# Designing a Minibinder Against a RelE/StbE-Family Toxin: A Worked Example

Target, a bacterial addiction module toxin of the RelE/StbE family (possibly one domain of it): MVHPPCIGYEIIFSDEAKKALKKLDDQIISKIFKKTKQLRSEQACALNIKKLKSKNNLYRLRVGDYRIIYSIEHAKVIIYIIDIGHRRDIYNKMDRRLKLMSL

Starting binder, an 89-residue minibinder: MKLNKKNMNELDAYEYIVRVVGRRYARRAAKKKLGEKGLKKLYKEAKKDVKKAVKKYFKDGKDDKDFFEKMVNVAAFDVKEMILEEQKQ

In silico complex, binder last:
Amino acid sequence: MVHPPCIGYEIIFSDEAKKALKKLDDQIISKIFKKTKQLRSEQACALNIKKLKSKNNLYRLRVGDYRIIYSIEHAKVIIYIIDIGHRRDIYNKMDRRLKLMSL
Amino acid sequence: MKLNKKNMNELDAYEYIVRVVGRRYARRAAKKKLGEKGLKKLYKEAKKDVKKAVKKYFKDGKDDKDFFEKMVNVAAFDVKEMILEEQKQ
């Protein structure tokens, strides 16, 4: 288990994540919502999650061909959805986003 | 952070809408086996109720009409799937 279930955490979508969602088919969005919701329950142990090597706060959730990049902000009790993208595109988007954040 | 109905984010509102509208329409669908025409009518009614509920929680969609419409379609898709599941049983 990459991280424990985030019981009671609020899920917040960034503006970039919302922009990405608007481009996706309804059934894909439904699946993404279902899986991100599971991050807040004991069902999180069944999710395909990877800790990203860039920083300790970043994780990747796999949903079919899509990847959801998120951070866990324990002090605020939130799961922040940073970006969503197809597996082919997400790493290029991630590199660009990290450059813009000056992290 | 304190959660209440005023602070409900978009995902929580979406989940609530699908649960409430979906349960109601699944119950109606469970009463009898519907043909194709009956199912189309039920889907149309369900989508209308979903749109009304989404409008109530997403501030009429003034800030992002495209996202509002996408949320209506996704919630309606989920309710439709709940209706179909009841018809298979």

The structures and outcomes described here were all computed, none was measured, and whether any of these designs truly binds is unknown.

The site lay mostly on target helices rich in basic residues (K18, K22, K34, K37, R40). Among these sat a greasy patch formed by L21, I29 and F33, with D26 and S30 close by. A strand, E10 to F13, formed one edge. The binder met this surface with two helices and nearby loops. From helix 1, E10, D12 and E15 formed salt bridges with target K18, R40 and K37, while L11 and Y14 reached F33. From helix 3, F67, K70, M71, V74 and F77 covered the stretch from K18 to F33. Each variant below was compared with the baseline, meaning the best design up to that point.

1. The first variant carried N9->R and K70->R. Per the model, binding relative to the baseline moved downward. In the baseline, loop residue N9 hydrogen-bonded to target E10 and to the backbone of target I11; R9 held no steady contact. On helix 3, R70 kept the salt bridge with target D26 and the hydrogen bond to the backbone of L24, but lost K70's packing against I29. The lost N9 contacts probably mattered, though the pair was not separated. The baseline stayed as it was.

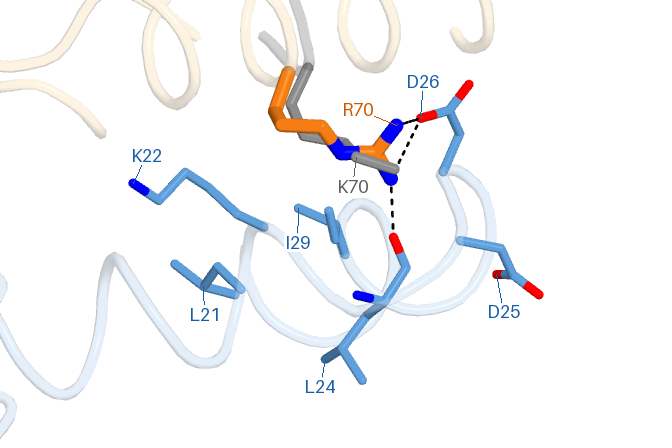
K70->R in close-up, with the old side chain gray, the new one orange and target residues, including K22, L24 and D26, blue. Here and below, any dashes link polar atoms that lie close in one sampled model; the text goes by what most predictions agree on, which may be fewer bonds.

2. The next variant was L11->V, on helix 1. It was predicted to bind more weakly than the baseline. L11 had packed against target I11, F13 and F33; V11 kept the first two and lost F33. The shorter side chain probably filled less of this greasy pocket. The baseline was unchanged.

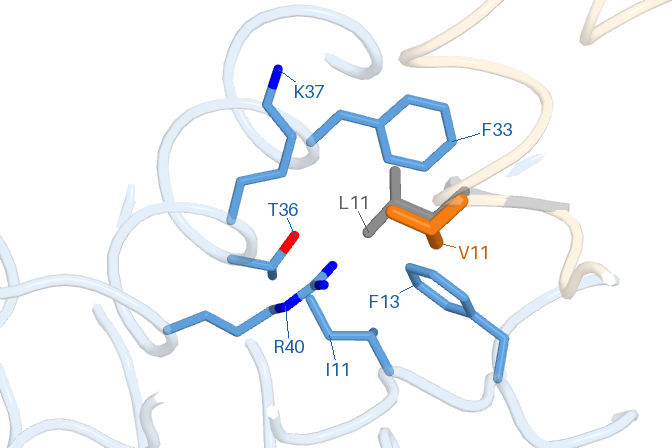
L11->V beside target residues I11, F13 and F33.

3. Here E10->K on helix 1 was combined with D78->A on helix 3. The modelled effect on binding, judged against the baseline, was a reduction. E10 had formed a salt bridge with target K18, and K10 made no steady contact. D78 had hydrogen-bonded to target S30, which A78 hardly met. Placing a positive charge near a lysine is unfavorable in general, but the two changes could not be told apart. Neither was kept.

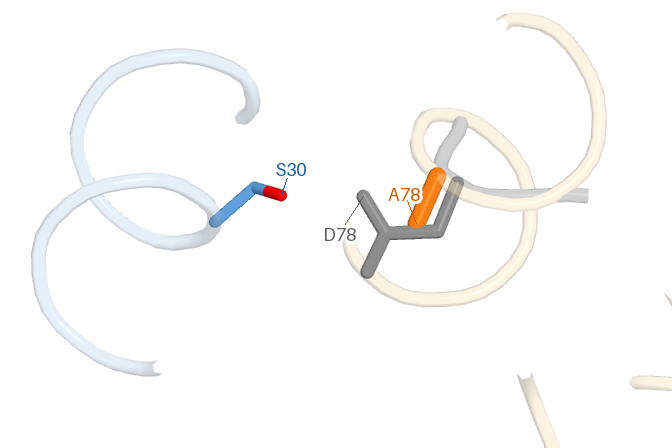
D78->A beside target residue S30.

4. This variant changed one helix 3 residue, K70->E. Summary: a large predicted setback. K70 had paired with target D26, hydrogen-bonded to the backbone of L24 and packed against K22 and I29. With E70, the model could not place the binder with confidence. An acid facing D26 would replace attraction with repulsion, a likely reason. K70 remained in the baseline.

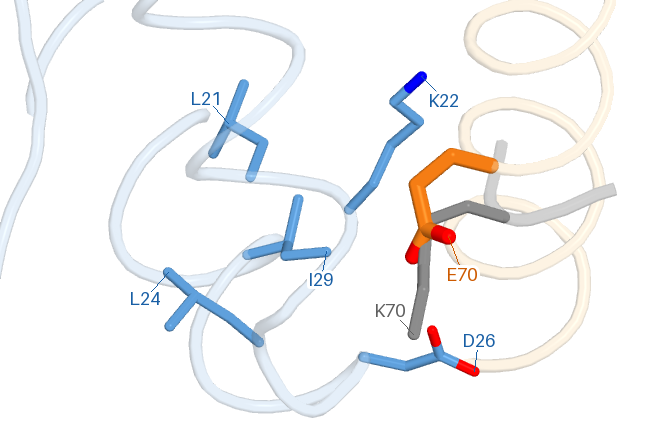
K70->E beside target residues K22, L24, D26 and I29.

5. Two aromatic positions on helix 3 were changed together, F67->L and F77->Y. The sequence containing them was predicted to bind with about unchanged tightness. L67 still packed against target K18 and K22 but lost L21, while Y77 kept all of F77's contacts, with D26, Q27 and S30. The largely preserved contacts fit the neutral result. The baseline kept both phenylalanines.

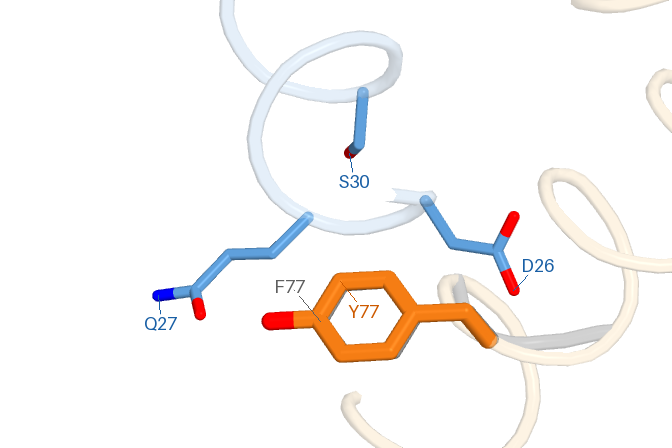
F77->Y beside target residues D26, Q27 and S30.

6. In the loop before helix 1, the change was L3->Y. Per the model, binding relative to the baseline moved neither up nor down to any clear degree. L3 had touched nothing steadily, whereas Y3 hydrogen-bonded to target E10 and packed against I12. The contacts do not explain why these additions brought no gain. L3 stayed.

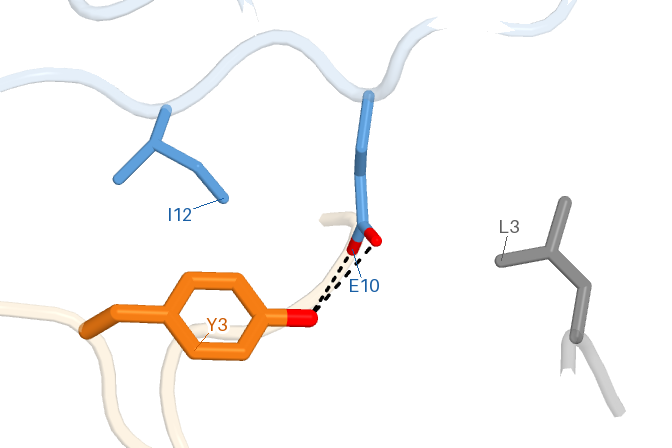
L3->Y beside target residues E10 and I12, with the old binder laid onto the new pose.

7. The helix 1 change Y14->W came next. This binder was predicted to bind more strongly than the baseline. Y14 had packed against target F33; W14 covered both F33 and K34. Elsewhere, binder D78 gained a salt bridge with K34, while N9 lost its packing against target E10. The larger aromatic surface probably helped. W14 was carried forward into a new baseline.

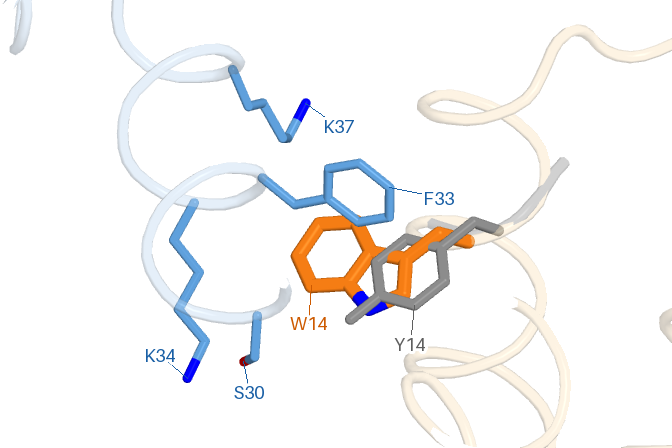
Y14->W beside target residues F33 and K34.

8. On the W14 baseline, helix 1 received E10->D. The computed effect on binding was a reduction. E10 had both packed against target K18 and formed a salt bridge with it; D10 made no steady contact. Aspartate has the same charge on a shorter side chain, so reach was probably the problem. N9 also lost its hydrogen bond to the backbone of target I11, though it regained packing against target E10. The baseline retained E10.

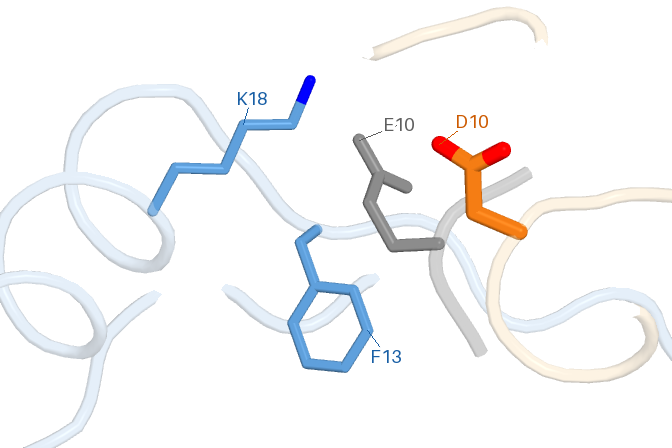
E10->D beside target residues F13 and K18.

9. The pair F67->L and F77->Y was then placed on the W14 baseline. Summary: a predicted improvement. The contact changes matched those seen in the original background: L67 gave up target L21 but kept K18 and K22, and Y77 still packed against D26, Q27 and S30. The contacts therefore do not explain why the pair helped here and was neutral before, nor which change mattered. L67 and Y77 joined W14 in the baseline.

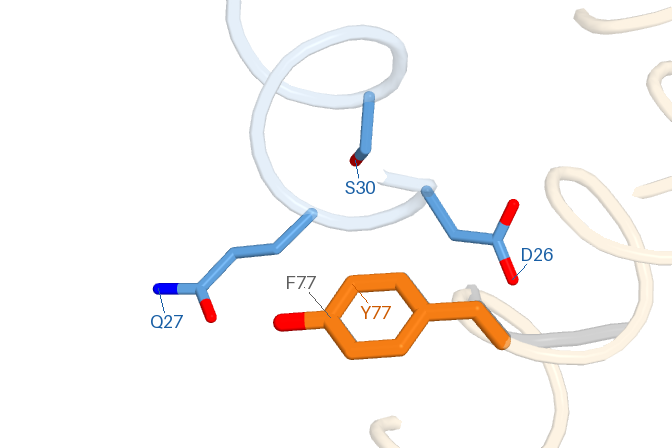
F77->Y in the W14 background, beside target residues D26, Q27 and S30.

10. The next change was V74->Y, on helix 3. The sequence containing it was predicted to bind the target far more loosely. V74 had packed against target D26, I29, S30 and F33; with Y74, no arrangement of the two chains was predicted confidently. The much larger side chain probably did not fit where valine had. V74 was retained.

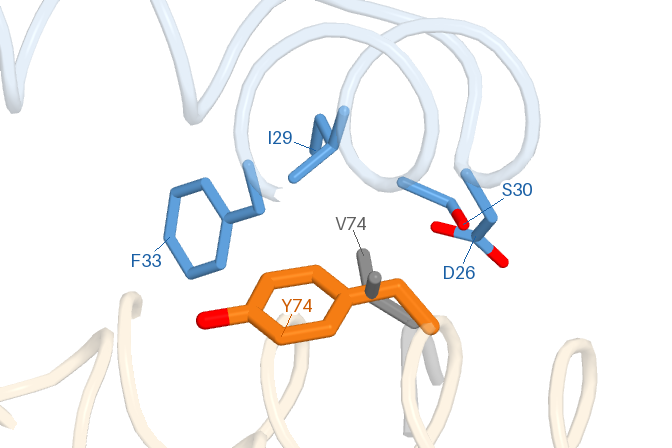
V74->Y beside target residues D26, I29, S30 and F33.

11. D63->K in the loop and D66->E at helix 3 were made together. Per the model, binding relative to the baseline was essentially level. Position 63 had no steady contact before or after. E66 packed against target K22 as D66 had, probably because the acidic character was preserved. The baseline kept both aspartates.

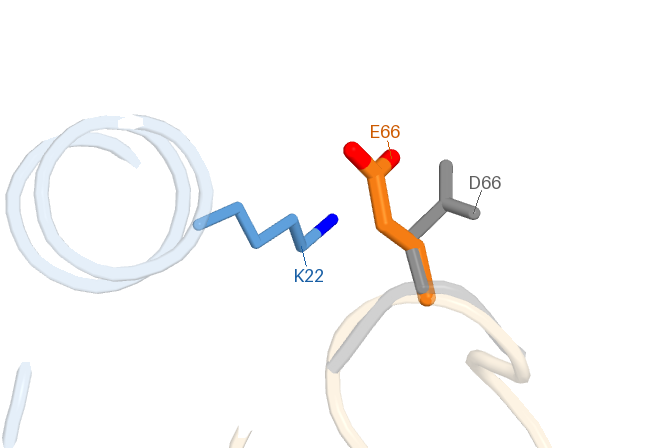
D66->E beside target residue K22.

12. Helix 3 was changed again, by M71->D. This binder was predicted to bind much more weakly than the baseline. M71 had packed against target F33, and the model found no reliable placement for the D71 design. A charged side chain is a poor partner for an aromatic ring in a greasy patch, which probably explains the loss. M71 stayed.

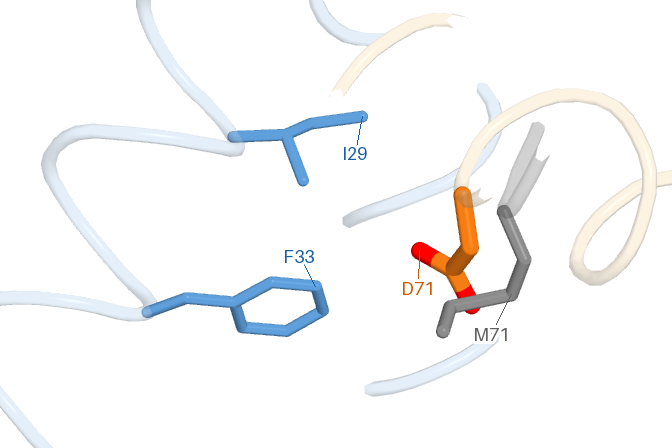
M71->D beside target residues I29 and F33.

13. Two changes farther along helix 3, E81->Q and Q87->L, were made together. Their modelled effect was neutral. Neither position touched the target steadily before or after, which fits the result. The baseline was not altered.

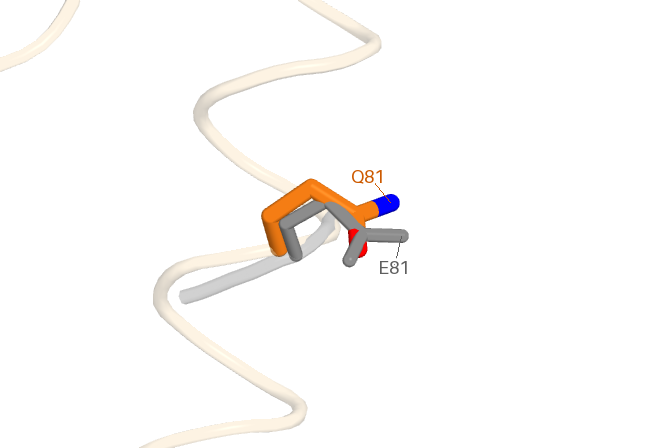
E81->Q, with no target residue close enough to be drawn.

14. Loop change D60->E was paired with K70->R. Summary: a large predicted setback. D60 had formed a salt bridge with target K18, and E60 made no steady contact despite keeping the charge. R70 kept its links to D26 and the L24 backbone but lost I29. Binder E10 also stopped packing against target F13. The lost K18 bridge may have contributed, but the two changes were not separated. Both were dropped.

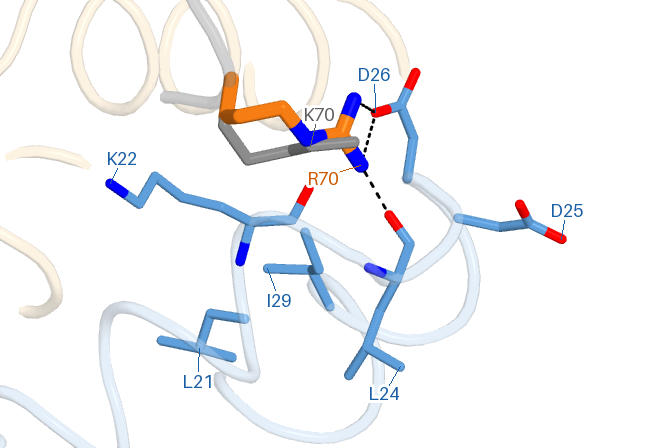
K70->R, made alongside D60->E, beside target residues K22, L24, D26 and I29.

15. D60->P was likewise paired with K70->R. The sequence containing both was predicted to bind the target far more loosely. Uncharged P60 could not form the salt bridge with target K18. Binder D64 bridged K18 instead, giving up its bridge with K22, and E10 again lost F13. R70 showed the same loss of I29. One bridge fewer is a plausible part of the cause, with the pair still unresolved. D60 and K70 stayed.

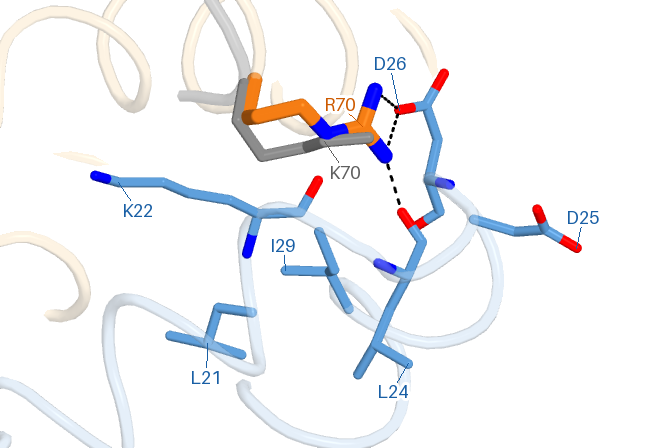
K70->R, made alongside D60->P, beside target residues K22, L24, D26 and I29.

16. Position 74 was changed once more, by V74->K. Per the model, binding relative to the baseline moved sharply downward. V74's packing against target D26, I29, S30 and F33 was not replaced by any confidently predicted arrangement. Lysine, like tyrosine, is much larger than valine, so poor fit is again a reasonable inference. V74 was kept.

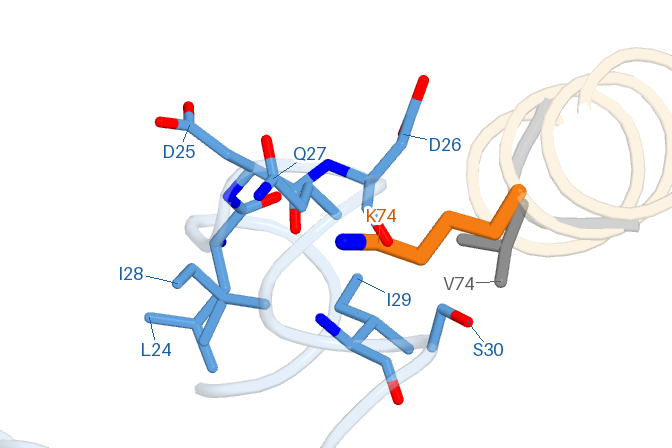
V74->K laid onto the earlier design's pose, near target residues D26, I29 and S30.

17. N9->F in the loop was combined with D66->N at helix 3. This binder was predicted to bind far more weakly than the baseline. F9 lost N9's hydrogen bond to the backbone of target I11, and N66 made only slight contact with K22. Binder D12 gained a salt bridge with K37, but E15 lost its bridge with R40 and E10 its packing against F13. The loss of polar and charged partners probably hurt, without showing which change did more. Neither was adopted.

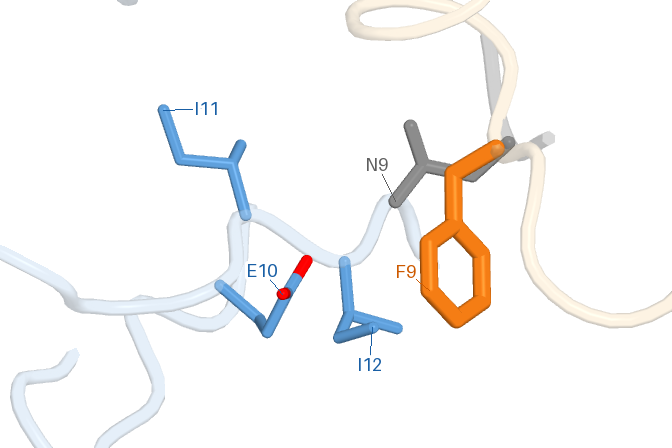
N9->F beside target residues E10, I11 and I12.

The best design overall carried Y14->W, F67->L and F77->Y, and was predicted to bind far better than the starting binder, with a confident interface: MKLNKKNMNELDAWEYIVRVVGRRYARRAAKKKLGEKGLKKLYKEAKKDVKKAVKKYFKDGKDDKDLFEKMVNVAAYDVKEMILEEQKQ

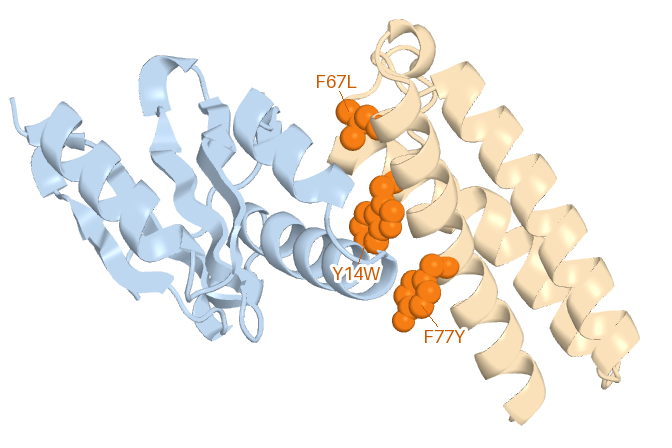
The whole final complex, target pale blue and binder pale orange, with the changed side chains as orange spheres.

The predictions favor a binder that answers this target's basic surface with well-placed acids and its greasy patch with side chains of the right size. At position 10, glutamate was favored: aspartate lost K18, and lysine did worse in a paired change. Aspartate at 60 also appeared valuable for K18, though it was tested only alongside K70->R. Position 66 tolerated either acid in a paired change. Near F33, the predictions favored leucine at 11, tryptophan at 14 and methionine at 71, with compact valine at 74. Position 70 called for a positive charge opposite D26, and lysine is the safer choice, since arginine appeared only in weaker pairs. Asparagine at 9 seemed useful for its hydrogen bond to the I11 backbone, again with doubt from paired changes. Leucine at 67 and tyrosine at 77 were favored together, but only beside W14. The things to avoid are an acid at 70 or 71, bulk at 74 and shortened side chains at 10 or 11. Changes at 3, 63, 81 and 87 offered no predicted gain.